# A nanobody against the Clp protease subunit

Our target is the proteolytic subunit of the ATP-dependent Clp protease, an enzyme that degrades proteins. The site is a surface made mostly of helices and loops.

Target sequence: MTTNTISIPYVLERSSEGERSYDLASRMMQDRIIMIDHQFDEAMAHVVKMQLMYLDARSNNPISIYISSPGGSVHDGLGIRDVIGNCRSPIKTIVMGYAASMGCYLQSVCGTSGQRLAGQNAYIMAHQVSSGTKGLVTDQEIALNHTKSLNKLLTSQIAAAVGVTHEQFLFDCDRDLWLNAEEALNYGELGFIDGILVGERNDKGQYKVKRRGGSFDWV

Starting nanobody: EVQLVESGGGLVQPGGSLRLSCAASRFLSDSFKLYWVRQAPGKGLEWVSEISLANGFTKYPDSVKGRFTISRDNAKNTLYLQMNSLRPEDTAVYYCAAINLPTLSDYGVEAKYYRGQGTLVTVSS

A model of the two together, with the target as the first chain:
């Protein structure tokens, strides 16, 4: 444990079979909701991968992943990507807060087409892979070559997912590229997101979504 | 470079069926994800189906689930969209699209996005 944390509260639910106590995160999983609201590290990725495998095994209904994250470990983020790629369930990626670095990658590349969503006040931040190296020159060259390979992989996949050329994306994110929800929606041919949640809810519990081009529908 | 060409659009009555085809100009490897999107008059793009070539998994939005079926024929490099129980709100230009998502082992290959020119489907009541 390296940060201040807030204890997850318990909720009580009554049914015909009696009273059950859940931690709130476990209860939200019954609605197929996963929260990624931390830096990407081994512990977060471990839990999220298990949650995805569990939910996808139980049904093929959509899984909702809410994202508010600075990013972090590329390795751990790619592990989550691979698990998502093996899911039969559609994956909704929903930014509430911000999605930076590997959070941006997860938001834009891993969400099912049409299901990459954000709140009205959300931000997306894209940048190239960064690293530092130490040691013998040969060890530094090996580390740099690996980092170059990761950068090429990640940036080309984001560029394809948002509908720009790889070269244009590298130019735009030469420094940190911060986009608000509207900018993220309209970036390139496809956007970092497919829609903005606009706060209305219908009788079916669906949220109103503003789409690229100004149309609305319900999700 | 990949070129995608849609065909099979036309006029159909409500409740009818239509099958769209999307021919690819060359073989598409397992790193590709293929999908159909549509654009109704005056509206934005809406995805209607997706298939991963890596595992064959298909995905659909609720608006078409149970009515539309995406499939492929690797021998012909062709993607299909079978549309049944068509409704007037299904009227749109339908586009076939592809995204190539290579792995690190695909040395020198970059991810790319491709889209066809579209085919018009009109469902007239």
């Amino acid at each position: 444990m390296t940060t201040n944390t807030i204890s997850i509260p318990y909720v009580l639910e009554r049914s015909s079979e009696g009273e059950r106590s859940y931690d709130l995160a476990s209860r939200m999983m019954q609605d197929r909701i996963i929260m990624i609201d931390h830096q990407f590290d081994e512990a977060m990725a471990h839990v999220v991968k298990m949650q995805l495998m569990y939910l996808d095994a139980r049904s093929n209904n959509p899984i909702s992943i809410y994202i508010s994250s600075p990013g972090g470990s590329v390795h751990d983020g790619l592990g989550i990507r691979d698990v998502i790629g093996n899911c039969r369930s559609p994956i909704k990626t929903i930014v509430m807060g911000y999605a930076a670095s590997m959070g941006c990658y997860l938001q834009s590349v891993c969400g099912t087409s049409g299901q990459r969503l954000a709140g009205q006040n959300a931000y997306i931040m894209a940048h190239q892979v960064s690293s530092g190296t130490k040691g013998l020159v040969t060890d530094q060259e090996i580390a740099l070559n690996h980092t170059k390979s990761l950068n090429k992989l990640l940036t080309s996949q984001i560029a394809a997912a948002v509908g720009v050329t790889h070269e244009q994306f590298l130019f735009d994110c030469d420094r940190d590229l911060w986009l608000n929800a509207e900018e993220a929606l309209n970036y390139g041919e496809l956007g970092f997101i497919d829609g903005i949640l606009v706060g209305e809810r219908n009788d079916k519990g669906q949220y109103k979504v503003k789409r690229r081009g100004g149309s609305f529908d319900w999700v | 470079e990949v070129q995608l060409v849609e065909s099979g659009g036309g006029l159909v009555q409500p409740g009818g069926s239509l099958r769209l085809s999307c021919a690819a100009s060359r073989f598409l490897s397992d790193s590709f994800k293929l999908y159909w999107v549509r654009q109704a008059p005056g509206k934005g793009l809406e995805w209607v189906s997706e298939i991963s070539l890596a595992n064959g998994f298909t995905k659909y939005p609720d608006s078409v689930k149970g009515r539309f079926t995406i499939s492929r024929d690797n021998a012909k490099n062709t993607l299909y969209l079978q549309m049944n129980s068509l409704r007037p709100e299904d009227t749109a230009v339908y586009y076939c699209a592809a995204i190539n998502l290579p792995t690190l082992s695909d040395y020198g290959v970059e991810a790319k996005y491709y889209r066809g020119q579209g085919t018009l489907v009109t469902v007239s009541s």

We number each chain sequentially, without an antibody numbering scheme. Substitutions are always in the nanobody, whose variable loops are CDR1, CDR2 and CDR3. Each trial is built on the running best and compared with it. Every structure and binding effect here is computed, not measured.

## The helical face and its neighbouring loops

Trial 1 combines K33F, L101H and A111Y. Lys33 grazes target Ser113, Leu101 rests on target Gln157, and Ala111 sits against target Ser156 and Gln157. The model finds this variant far less likely to bind. It cannot place the nanobody reliably, and we cannot single out one substitution.

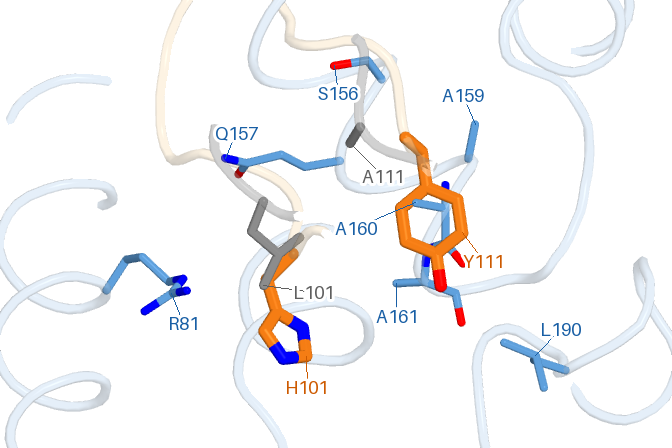
A111Y and L101H are overlaid on the earlier pose near target Ser156 and Gln157, with old side chains gray, new ones orange and target residues blue. The close-ups each come from a single predicted structure, whose polar contacts are dashed; some don't hold up in repeat predictions, and the text doesn't count them.

Trial 2 makes Y35P in CDR1, where tyrosine brushes target Ser113 and Leu190. The predicted chance of binding is about the same, and we keep the starting design. Proline still brushes target Ser113. Binder Tyr113 gains a hydrogen bond while binder Glu110 loses one, so the effects may cancel.

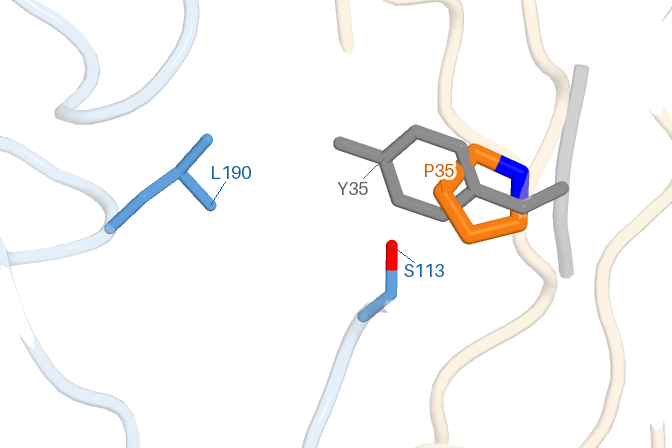
Y35P is shown beside target Ser113 and Leu190.

Trial 3 is Y113V in CDR3, replacing a ring that lies on target Ala160 and Leu190. Binding becomes much less likely, by the model, and no dependable pose emerges. Valine is probably too short to cover this patch.

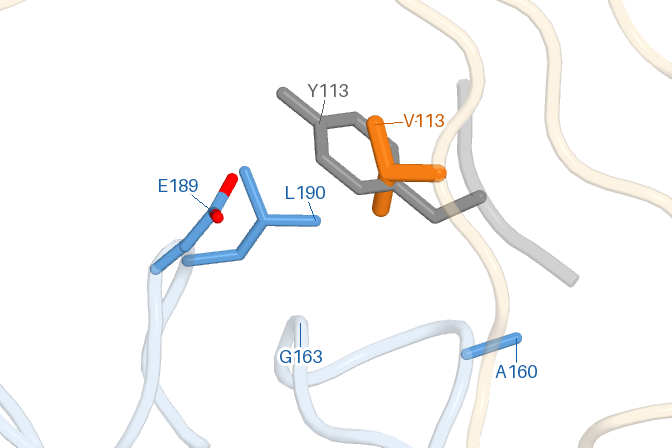
Y113V is overlaid on the earlier pose near target Ala160, Glu189 and Leu190.

Trial 4 tries T58Y in CDR2, where threonine lightly touches target Arg88. The model rates it less likely to bind. Tyrosine finds no steady partner, and binder Trp47 and Lys59 lose some packing, suggesting an indirect disturbance.

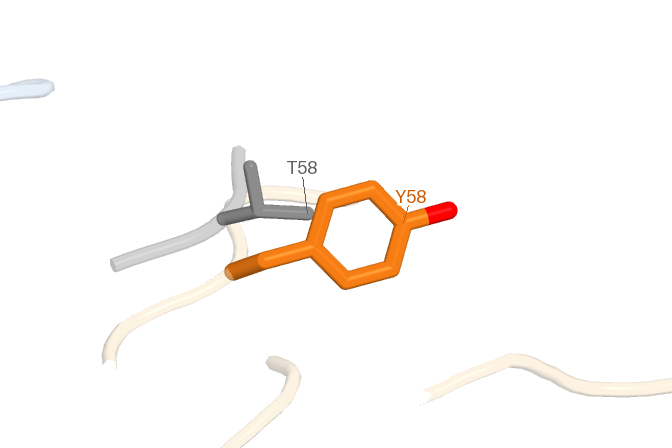
T58Y is shown with no target residue close enough to draw.

Trial 5, A111G, removes the CDR3 methyl group lying against target Ser156 and Gln157. This design is more likely to bind, by the model, and becomes the running best. The glycine backbone hydrogen-bonds to target Ser156, perhaps because the loop can settle closer to the helix.

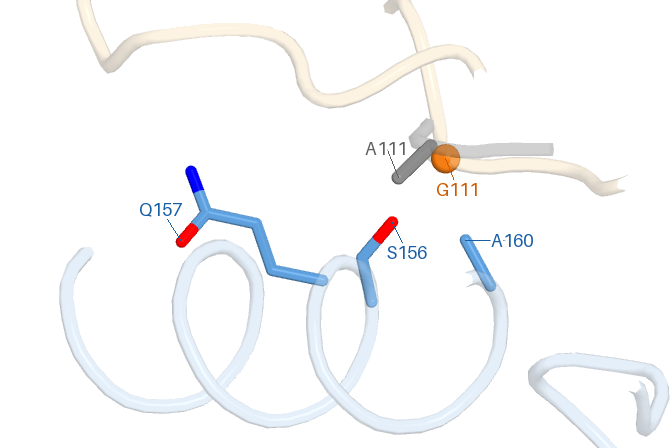
A111G is shown against target Ser156, Gln157 and Ala160.

Trial 6 pairs K59W in CDR2 with N100F in CDR3. Lys59 lies along target Ser89, Pro90 and Thr112, while Asn100 skims target Ala160. The predicted likelihood of binding rises, and both substitutions carry forward. Tryptophan covers target Pro90, Thr112, Ser113 and Gln115, whereas phenylalanine stays peripheral. Aromatic rings stack well on proline, a plausible explanation, though neither substitution is tested alone.

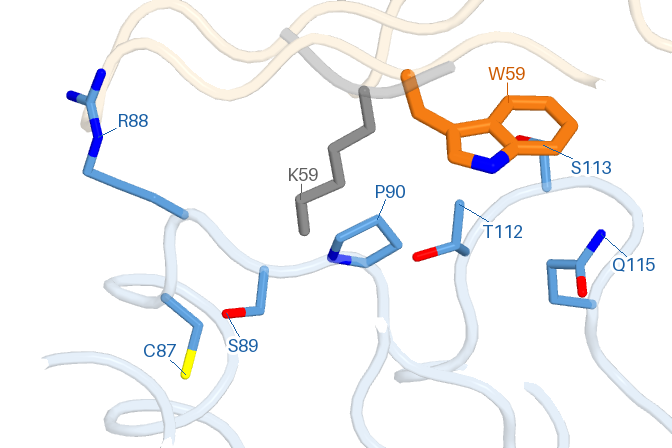
K59W is shown among target Pro90, Thr112, Ser113 and Gln115.

Trial 7 makes G111I, at the glycine whose backbone bonds to target Ser156. The model judges binding far less likely and offers no trustworthy pose. Glycine outperforms alanine and isoleucine fares poorly, so space against this helix appears tight.

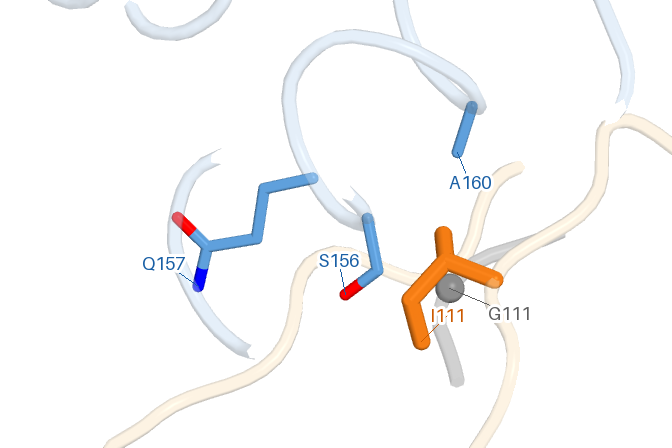
G111I is overlaid on the earlier pose beside target Ser156, Gln157 and Ala160.

Trial 8 brings D106E, Y107A and E110D to CDR3. Asp106 and Tyr107 have no lasting target contact, while Glu110 touches and hydrogen-bonds to target His166. Binding is more likely, by the model, so all three join the running best. Asp110 preserves those contacts, and the Ala107 backbone bonds to target Lys152. Smaller side chains may let the loop approach, but we cannot divide the credit.

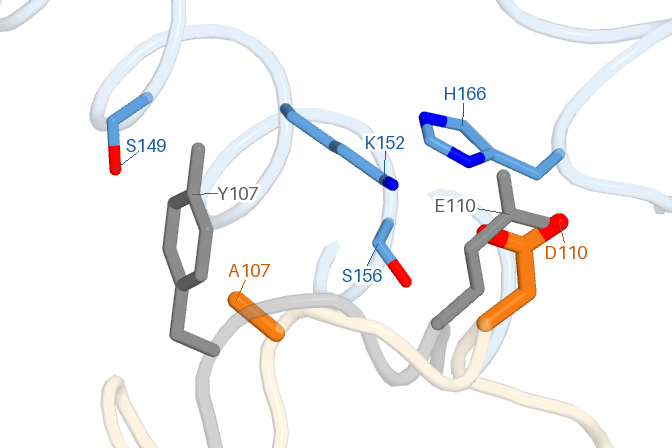
E110D and Y107A are shown near target Lys152 and His166.

## CDR2 and CDR3 across the site

Trial 9 combines W59K and F100S. Trp59 covers target Pro90, Thr112 and Gln115, and Phe100 just reaches target Ala160. By the model, the pair is far less likely to bind. Lysine returns to target Ser89 and Pro90, bonding to the former's backbone, and Ser100 remains marginal. That bond may be a poor exchange for the broad ring, although position 100 could also matter.

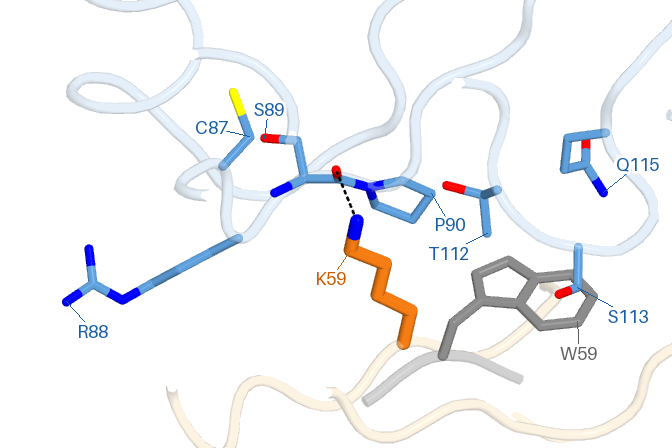
W59K is shown near target Ser89, Pro90 and Thr112.

Trial 10 introduces E50N and L101I. Glu50, in CDR2, hydrogen-bonds to the backbone and side chain of target Ser113, while Leu101 contacts target Val109 and Gln157. The modelled chance of binding drops sharply. Asn50 only grazes the target, and Ile101 loses target Val109. Shorter reach, lost charge or altered branching could each contribute.

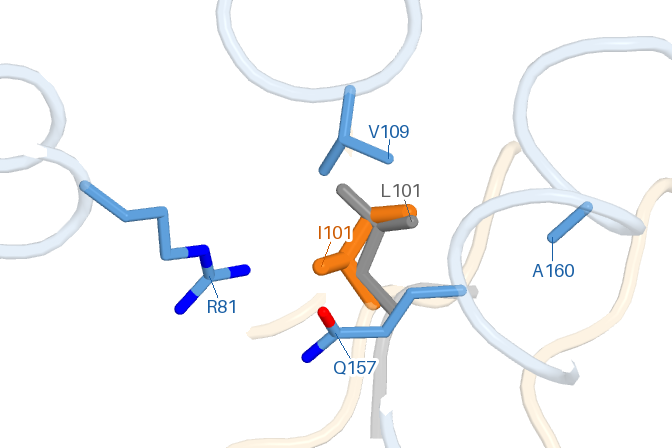
L101I is shown with target Val109 and Gln157.

Trial 11 is A54L, at a CDR2 position without a steady target partner. The model sees essentially no change in the likelihood of binding, so alanine stays. Leucine merely brushes target Gly85 and Asn86, probably burying too little surface to matter.

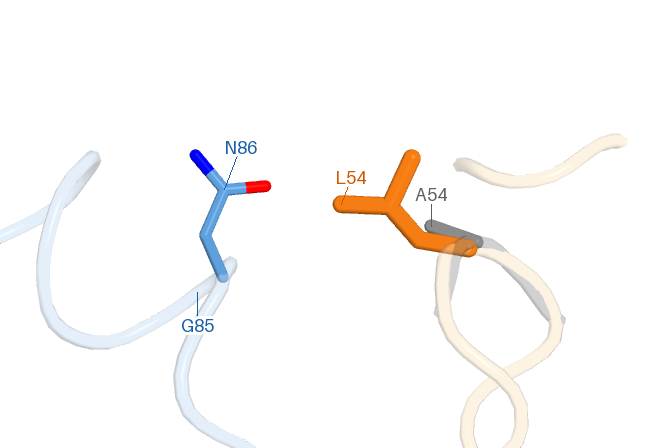
A54L is shown beside target Gly85 and Asn86.

Trial 12 makes E50D, F100Y and D110L. Glu50 bonds to target Ser113, Phe100 skims target Ala160, and Asp110 bonds to target His166. This variant is much less likely to bind in the model. Asp50 touches target Ser113 without hydrogen bonds, Tyr100 stays marginal, and Leu110 shifts to target Lys152 and Ser156. Packing apparently fails to replace the polar links.

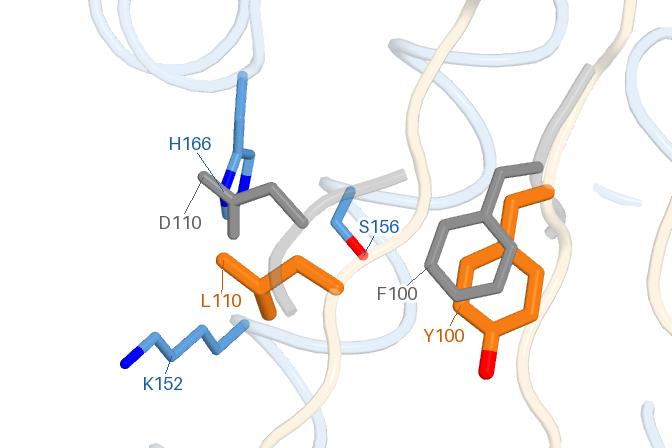
D110L and F100Y are shown with target Lys152, Ser156 and His166.

Trial 13 combines W59K, A107S and G111A. Trp59 covers the patch around target Pro90, while the Ala107 and Gly111 backbones bond to target Lys152 and Ser156, respectively. Binding is predicted to be far less likely. Lysine lies along target Arg88 through Pro90, and Ser107 loses its bond. Ala111 keeps its own, so that bond does not require glycine. Losing the ring and crowding CDR3 may both count.

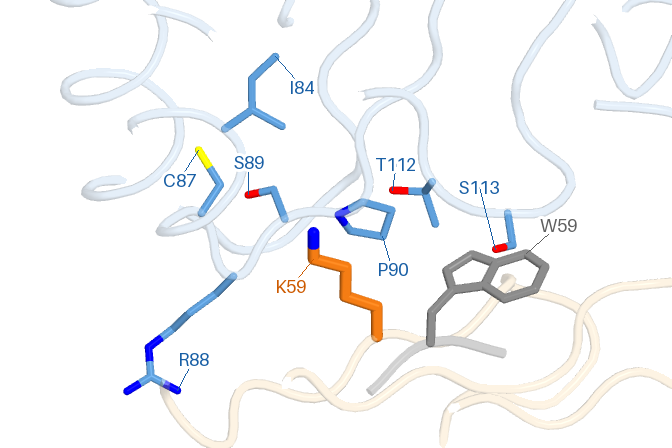
W59K is shown alongside target Arg88, Ser89 and Pro90.

## The patches around target Leu190 and Arg88

Trial 14 tries K33Q, L104V and Y113L. Lys33 grazes target Gly111 and Ser113, Leu104 rests on target Leu153, and binder Tyr113 spans target Gly163, Glu189 and Leu190. The model considers the result less likely to bind. Gln33 has no steady contact, Val104 scarcely reaches its partner, and Leu113 loses target Gly163. Reduced coverage by smaller side chains is a plausible cause.

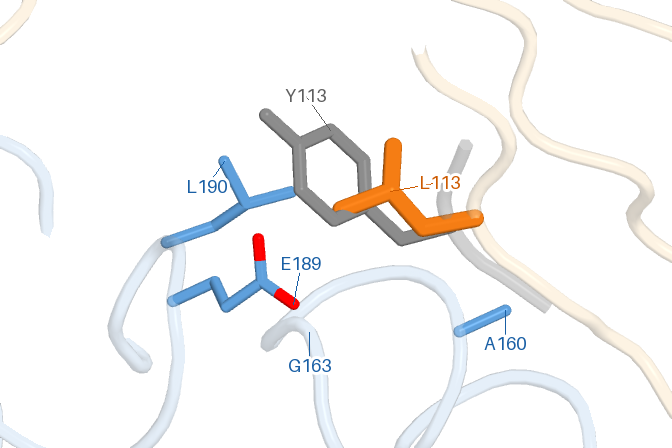
Y113L is shown near target Gly163, Glu189 and Leu190.

Trial 15 introduces N55W, L101Q and T103V. Asn55, in CDR2, bonds to the backbone of target Gly85 and Cys87. Leu101 contacts target Val109 and Gln157, and Thr103 brushes target Leu153. Binding comes out less likely, by the model. Trp55 trades those bonds for packing on target Asn86. Gln101 bonds to target Arg81 and Gln157 but leaves Val109, and Val103 stays peripheral. The new contacts seemingly do not repay the losses.

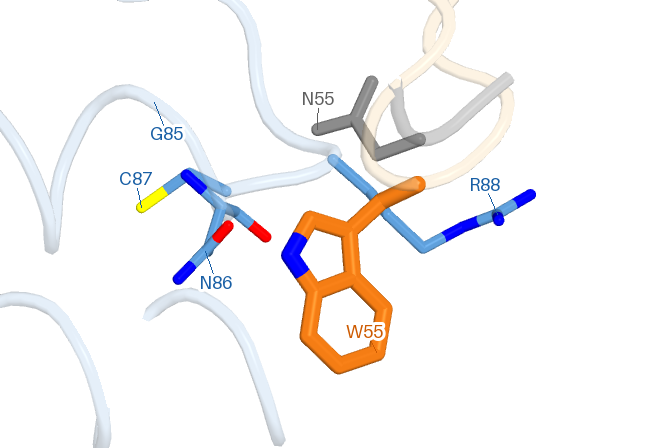
N55W is shown beside target Gly85, Asn86, Cys87 and Arg88.

Trial 16 pairs F57N with G111A. Phe57, in CDR2, lies across target Arg88, Pro90 and Thr112, and binder Gly111 bonds to target Ser156. The model makes binding far less likely. Asn57 bonds to the backbone of target Cys87 and Arg88 but gives up Pro90 and Thr112, while Ala111 touches the helix without its hydrogen bond. Either loss could be responsible.

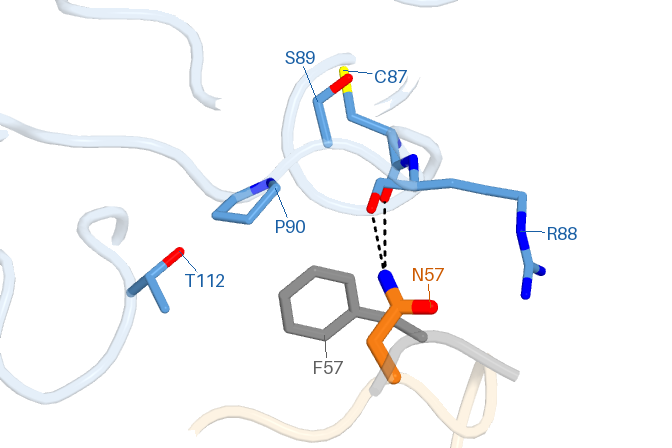
F57N is shown among target Cys87, Arg88, Pro90 and Thr112.

## The whole interface

The overall best comes from trial 8 and carries K59W, N100F, D106E, Y107A, E110D and A111G. By the model, it is far more likely to bind than the start, and its interface is predicted with confidence.

Final nanobody: EVQLVESGGGLVQPGGSLRLSCAASRFLSDSFKLYWVRQAPGKGLEWVSEISLANGFTWYPDSVKGRFTISRDNAKNTLYLQMNSLRPEDTAVYYCAAIFLPTLSEAGVDGKYYRGQGTLVTVSS

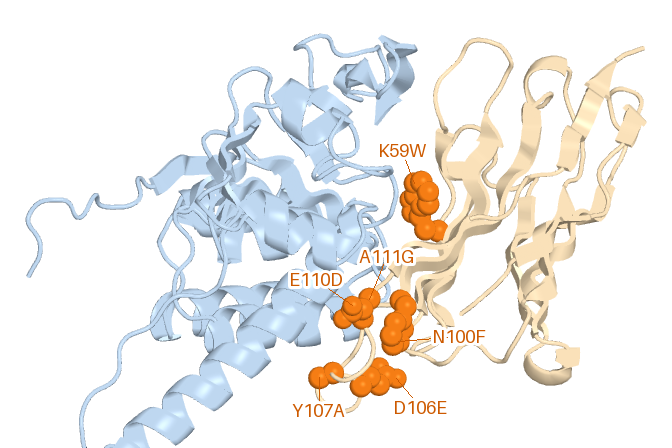
The final complex shows the target in pale blue and the nanobody in pale orange, with side chains that differ from the start as orange spheres.

So what does this target want? The predictions favor broad aromatic side chains on its loops: binder Phe57 and Trp59 around target Pro90, and binder Tyr113 over target Leu190. The nanobody's framework Trp47 also contacts the loops, though no trial varies it.

Along the helix, they favor a compact CDR3, with Gly111 and Ala107 offering backbone hydrogen bonds and Leu101 and Leu104 supplying packing. They also favor keeping three polar links: binder Glu50 to target Ser113, binder Asn55 to the target backbone, and an acidic binder residue at 110 to target His166.

The clearest things to avoid are bulk at binder position 111 and shrinking binder Tyr113 to valine, since single substitutions test both. The other preferences rest on combined substitutions, so we hold them more loosely.